Client: The target is a Tr-type G domain-containing protein from Flavobacteriaceae, possibly just one domain of it, and the binder is a 64-residue minibinder.

Target sequence: MKSILIIGTKDGGKSTTITEVCKMLNPTKVYKLNTNQKIIENAQVNDIYNNTFIIEVNGKFILVVAGAPPEQGKPLKDLIEICLEINIKISFLLVSKRTSERKEGFNTIKDLNDFSELIYTERINPIPLVDEKDPNSFKQDVNWKNRITKIHELILSNI

Starting design: NKEKKEILELLEEAYKRIPTKELSKSEKKLAKYLLEKLYKKFKKSSDLKKFKKIAERILIFYFN

In silico complex, binder last:
């Protein structure tokens, strides 16, 4: 199982990066993982913001950890175990992490290196606004578009 | 008791097969981790049908 890691600060664009990559993947199924009840709930790709999701792309499931594991109170390895318990085989991991991860019991990089082949790490800094009057104008920046396109292509070629 | 023994044999068989499968290092490590965690939970639980089902899933996910 291969993985991609997105590292950034709070509000640094980790979740937005993951949301846009998932939109570009055009999934046939989107589930929100209710980690406390260990069930899936129907969702839409635009719902992907924090928390954990499972998406189906080309007949394969991707575990989308849009909220960093400490913010969810569940280590990445526990999220993977929940997928086994609900009978979902994960083929790829797309995981966010805060730049600083000091909470006891959490080591997202170690979990990725132990249980997956980590093929790419994107370190995110906020992209400046192209138009300061438009809070979404960063999406017009070529560096934003290149980030999203690169991650999308890496996922498709490695699932 | 008989069902419990069958589940223990299934887990042991799965554990022995991990080194012989064409799996990546990370896949072997994940399968091993999941089996060990399941074994610990099984020892403390009476829900044998649930644990048998999960053990069978590990075999399907990593040995098929």
């Amino acid at each position: 199982m291969k993985s991609i890691l997105i590292i950034g600060t709070k509000d640094g664009g980790k979740s937005t990066t993951i949301t846009e990559v998932c939109k570009m993947l055009n999934p046939t199924k989107v589930y929100k993982l209710n980690t406390n009840q260990k069930i899936i709930e129907n969702a839409q790709v635009n719902d992907i913001y924090n928390n954990t999701f499972i998406i189906e792309v080309n007949g394969k499931f991707i575990l989308v950890v849009a909220g960093a594991p400490p913010e969810q109170g569940k280590p990445l390895k526990d999220l993977i175990e929940i997928c086994l318990e609900i009978n979902i085989k994960i083929s790829f991991l797309l995981v966010s992490k805060r730049t600083s991860e000091r909470k006891e019991g959490f080591n997202t990089i170690k979990d990725l290196n132990d249980f997956s082949e980590l093929i790419y790490t994107e370190r995110i800094n906020p992209i400046p606004l192209v138009d300061e009057k438009d809070p979404n104008s960063f999406k017009q920046d070529v560096n934003w578009k290149n980030r999203i396109t690169k991650i999308h292509e890496l996922i498709l070629s490695n699932i | 008791n008989k069902e419990k023994k069958e589940i223990l044999e299934l887990l042991e068989e799965a554990y022995k097969r991990i080194p012989t499968k064409e799996l990546s290092k990370s896949e072997k490590k994940l399968a091993k981790y999941l089996l060990e965690k399941l074994y610990k939970k099984f020892k403390k639980s009476s829900d044998l049908k649930k644990f048998k089902k999960i053990a069978e899933r590990i075999l399907i996910f990593y040995f098929n």

How does the binder sit?

Consultant: All structures and binding changes here are computed, not measured. The binder's helix 2 runs from S26, beside target F115 and S116, to K37 and K41, which form salt bridges with the acidic patch of target D78, E81 and E85. Its helix 3 gathers I54, R57, I58 and F61 around target L84 and the following loop. Each trial modifies the incumbent, the best design so far, and is compared with it.

Client: The first trial combines R57→S, I58→V and F61→T. R57 hydrogen-bonds to the backbone of target L84 and E85, I58 touches L84, and F61 covers L84 and loop residues N87, I88 and K89. True or false: this costs some binding.

Consultant: True, binding is predicted to drop. No reliable pose emerges. Shortening these side chains probably strips cover from target L84, though no single change can be blamed.

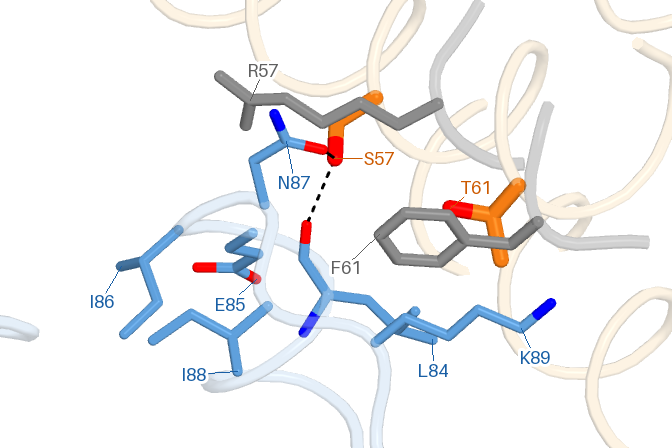
R57→S and F61→T beside target L84 through K89, with old side chains gray, new ones orange and target residues blue. Only one of the repeated predictions is pictured each time, with dashes for its possible hydrogen bonds; only those that persist from model to model count as bonds in the text.

Client: Next is S26→P, where the serine rests against target F115 and S116. Beneficial, detrimental or neutral?

Consultant: Neutral in the prediction, so the incumbent stays. Proline touches the same residues. It often fits near the start of a helix, which may explain the tolerance.

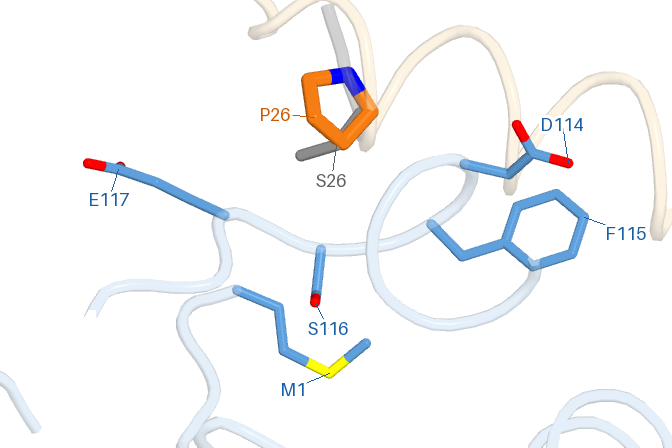
S26→P with target D114, F115, S116 and E117.

Client: Does F61→N, replacing the ring over target L84 and the N87 to K89 loop, favor binding or disfavor it?

Consultant: It strongly disfavors predicted binding, leaving no dependable placement. A small polar amide probably cannot replace the broad nonpolar face that phenylalanine offers target L84 and I88.

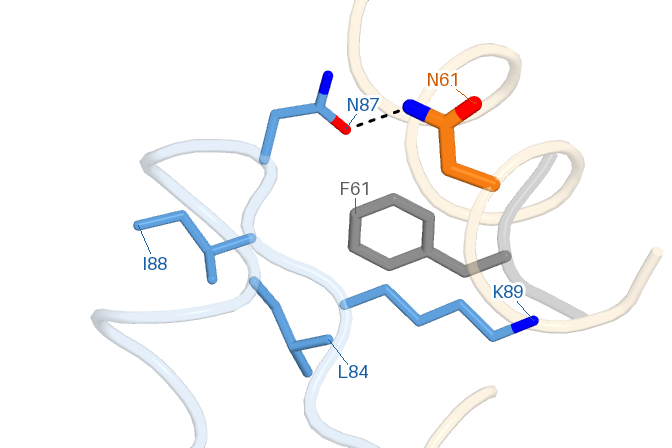
F61→N with target L84, N87, I88 and K89.

Client: Now take L30→Q, I54→E and F61→K. L30 touches target I80 and F115, I54 meets L84, and F61 spans L84 and the loop. Is binding enhanced?

Consultant: No, it is predicted to be greatly diminished, and the pose is uncertain. Every change puts a polar or charged group where a hydrophobic one sat. Burying such groups is costly, but their shares of the loss cannot be separated.

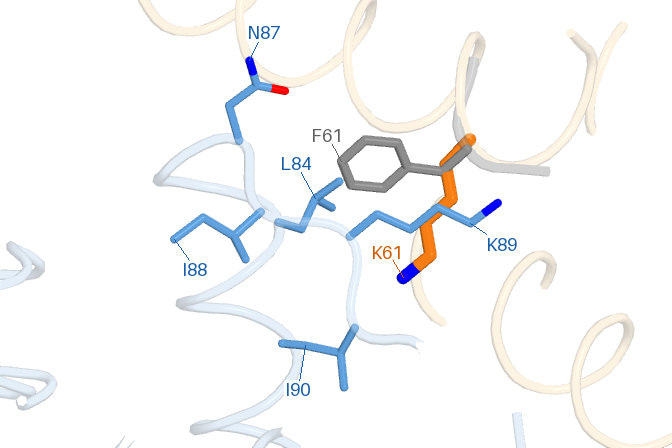
F61→K, laid onto the earlier design's pose, with target L84 and N87 through I90.

Client: R57 hydrogen-bonds to the target backbone at L84 and E85 and leans on N87. Does R57→L impair binding?

Consultant: Yes, modelled binding is impaired. Leucine still touches target N87, but its side chain cannot donate hydrogen bonds. Arginine likely matters because it reaches backbone carbonyls at the end of the target's helix.

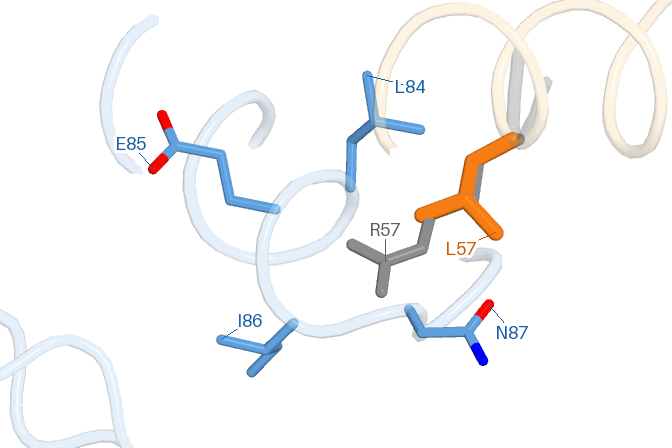
R57→L with target L84, E85, I86 and N87.

Client: Suppose S26→P, beside target F115 and S116, joins R57→L, at that backbone contact. True or false: the pair costs binding.

Consultant: True, a loss is predicted. P26 keeps the serine's partners, while L57 retains only target N87. Given the separate trials, the leucine is the likely cause.

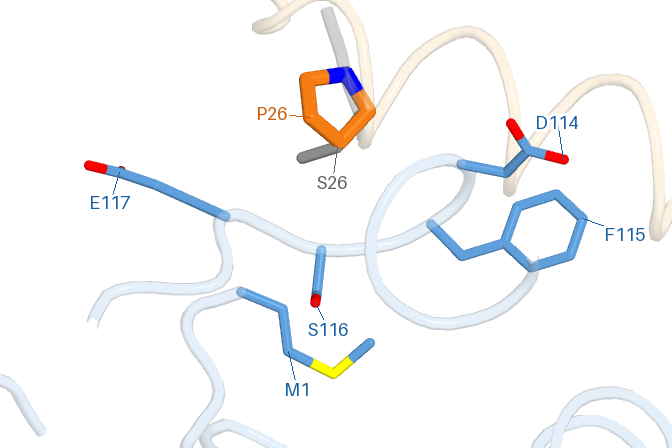
S26→P with target M1 and D114 through E117.

Client: F61→E puts an acid in place of the ring against target L84, I88 and K89. Which label fits: beneficial, detrimental or neutral?

Consultant: Detrimental, by a large predicted margin, with no trustworthy pose. Glutamate could in principle pair with target K89, but as with asparagine, losing the hydrophobic ring seems to dominate.

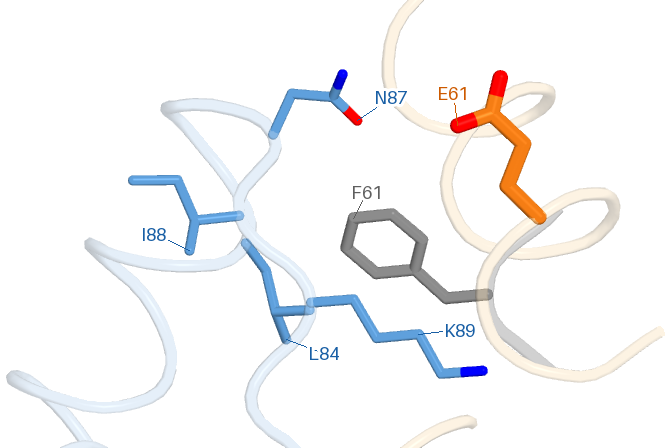
F61→E with target L84, N87, I88 and K89.

Client: Y33 lies against target K77 and F115. Does Y33→T favor binding or disfavor it?

Consultant: It heavily disfavors it in the model, and the binder finds no convincing position. Threonine is probably too short to span the lysine's hydrocarbon stem and the phenylalanine's ring.

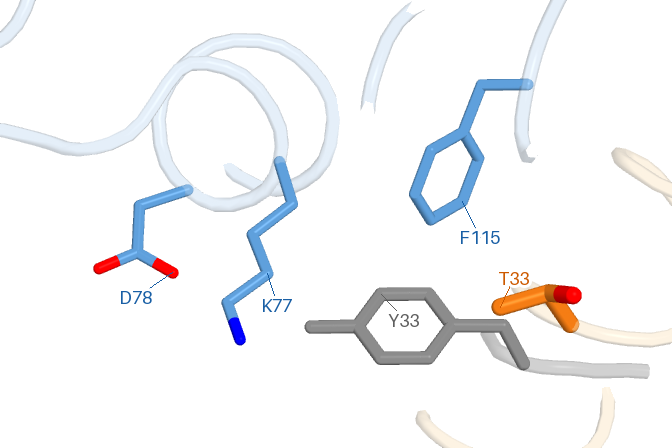
Y33→T with target K77, D78 and F115.

Client: Consider L30→I, Y33→L and F61→L. L30 and Y33 share target F115, also touching I80 and K77 respectively, while F61 covers L84 and the loop. Is binding enhanced?

Consultant: No, predicted binding falls sharply, without a reliable pose. All the replacements are hydrophobic, so that property alone seems insufficient. Flat rings may matter, though the altered branching at binder position 30 could also contribute.

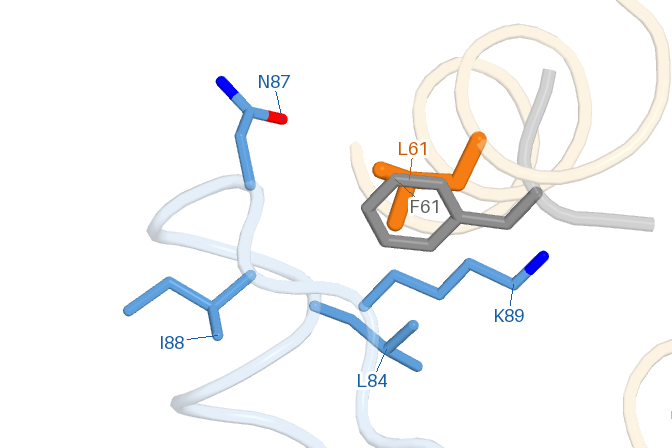
F61→L with target L84, N87, I88 and K89.

Client: K37 forms salt bridges with target D78 and E81. Does K37→N impair binding?

Consultant: No, predicted binding is left about intact, and the incumbent stays. Asparagine hydrogen-bonds to target E81 instead. Perhaps water competes for these salt bridges, so a neutral polar contact serves equally well.

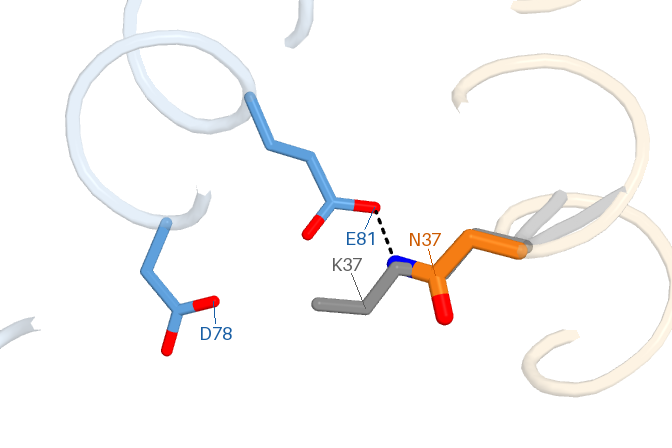
K37→N with target D78 and E81.

Client: Next come Y33→S, K41→R and I54→M. Y33 touches target K77 and F115, K41 pairs with target E81 and E85 near the like charge of target K38, and I54 meets L84. True or false: this costs binding.

Consultant: True, the predicted loss is large, and no pose is dependable. Serine is a suspect because threonine alone at binder position 33 has a similar effect. The other changes cannot be judged from this mixture.

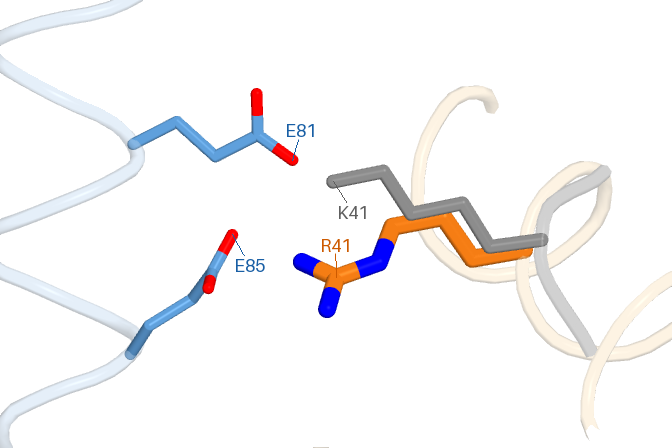
K41→R, laid onto the earlier design's pose, with target E81 and E85.

Client: Y33→W enlarges the ring against target K77 and F115. Beneficial, detrimental or neutral?

Consultant: Strongly detrimental, according to the prediction. With no credible pose, the reason is an inference: tryptophan may be too bulky for a site that seems to need a ring of about tyrosine's size.

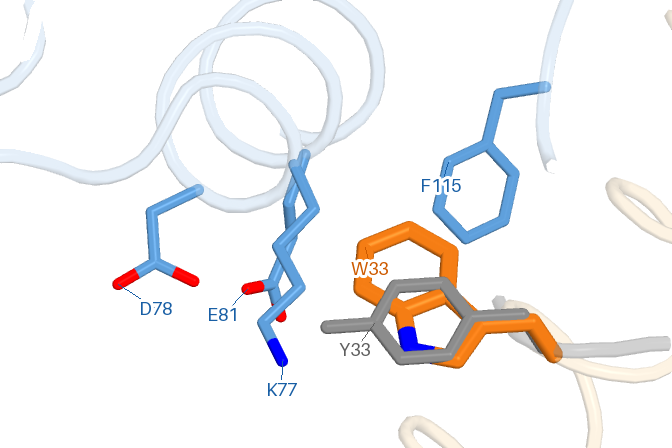
Y33→W with target K77, D78, E81 and F115.

Client: Now S26→P comes with L35→I. S26 rests on target F115 and S116, and L35 has no lasting target contact. Does the pair favor binding or disfavor it?

Consultant: It favors predicted binding and becomes the incumbent. P26 keeps the same partners and I35 gains none, so the contacts do not explain it. Since proline alone is neutral, I35 or the combination may subtly adjust helix 2.

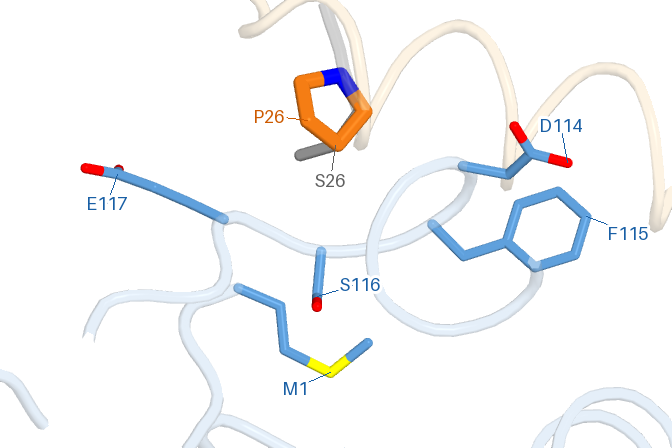
S26→P with target M1, D114, F115, S116 and E117.

Client: Take P26→K, K29→R and L30→E. The old residues all touch target F115, and K29 also forms a salt bridge with D114. Is binding enhanced?

Consultant: No, it is expected to be much diminished, and the placement becomes unreliable. Surrounding target F115 with charges plausibly spoils its nonpolar packing, though no change is isolated.

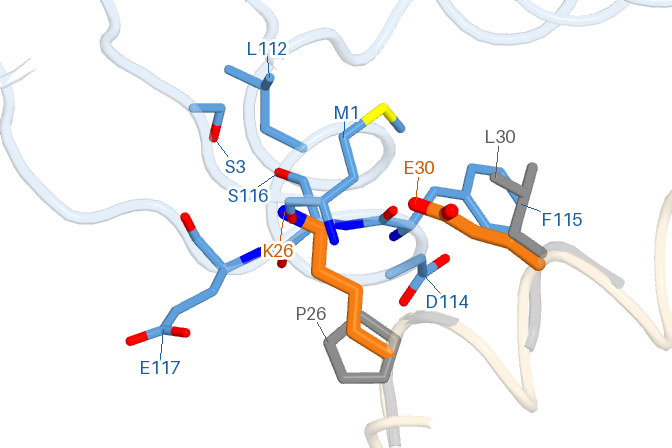
P26→K and L30→E, laid onto the earlier design's pose, with target M1, L112 and D114 through E117.

Client: In the incumbent, R57 hydrogen-bonds to the backbone of target E85 and touches N87. Does R57→Q impair binding?

Consultant: Yes, predicted binding is impaired. Like leucine, glutamine keeps the N87 contact but loses the backbone bond. It can donate hydrogen bonds, so arginine's reach or charge is probably what it lacks.

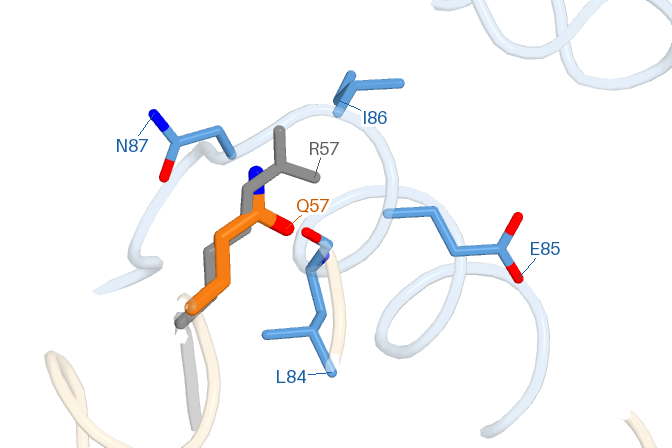
R57→Q with target L84 through N87.

Client: I54 sits against target L84. True or false: I54→M on its own costs binding.

Consultant: False; it brings a large predicted gain and becomes the incumbent. Methionine touches both target L84 and E85, although binder K41 loses its salt bridge to E85. The longer, flexible chain likely fits this helix surface better. The loss in the earlier trial containing methionine therefore probably comes from its companions.

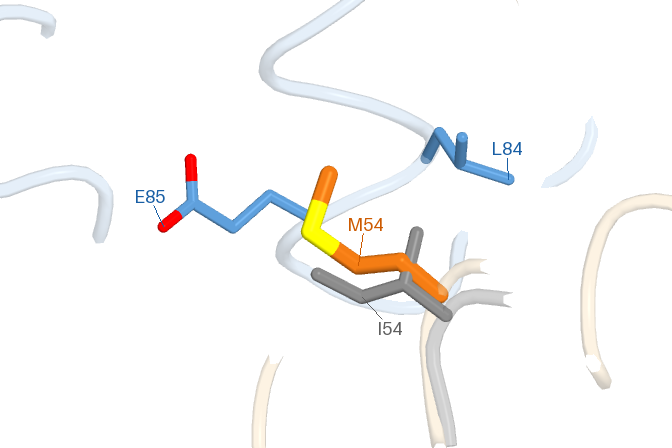
I54→M with target L84 and E85.

Client: Then there are N1→S, Y33→F and F63→L. Y33 lies against target K77 and F115, while the binder's loop residues N1 and F63 make no persistent target contact. Beneficial, detrimental or neutral?

Consultant: Beneficial in the prediction, and all are carried forward. F33 keeps both partners, S1 and L63 gain none, and binder L30 loses contact with target I80. Phenylalanine preserves the ring size, suggesting the hydroxyl is dispensable, but the contacts do not explain the gain and no one change earns the credit.

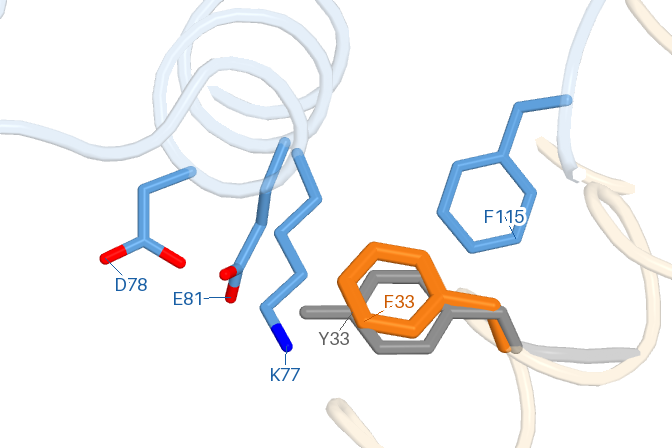
Y33→F with target K77, D78, E81 and F115.

Client: Which design is best overall?

Consultant: This last incumbent, carrying N1→S, S26→P, Y33→F, L35→I, I54→M and F63→L. It is predicted to bind far better than the start, with a confidently modelled interface.

Final design: SKEKKEILELLEEAYKRIPTKELSKPEKKLAKFLIEKLYKKFKKSSDLKKFKKMAERILIFYLN

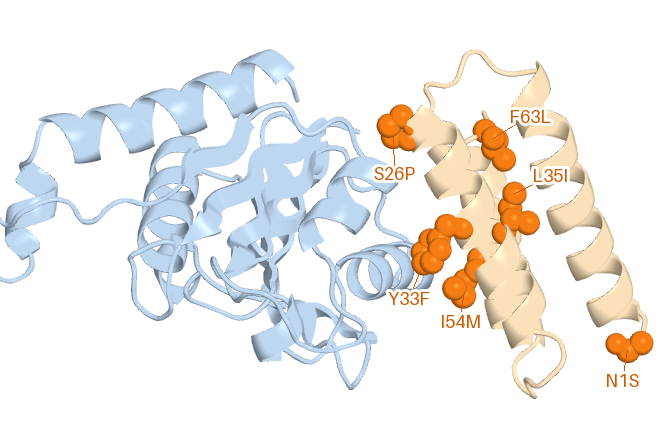
The whole final complex, with the target pale blue, the binder pale orange and side chains that differ from the start as orange spheres.

Client: What does this target want from a binder?

Consultant: The predictions favor close nonpolar packing around target L84 and F115. Around L84, the binder supplies L34, M54, I58 and F61, with flexible methionine preferred to isoleucine at 54 and phenylalanine covering the adjoining loop. Around F115, it supplies P26, K29, L30 and F33, and position 33 suits phenylalanine or tyrosine.

Among polar contacts, the predictions favor arginine at binder position 57, reaching the backbone of target L84 and E85. In the final model, binder K29, K41 and K50 pair with target D114, E81 and E85 respectively, though none is tested alone, and binder position 37 tolerates asparagine.

They argue against small or charged polar residues at binder position 61, short side chains or tryptophan at 33, and leucine or glutamine at 57. With less certainty, since those changes come in groups, they also discourage polar residues at 30 and 54.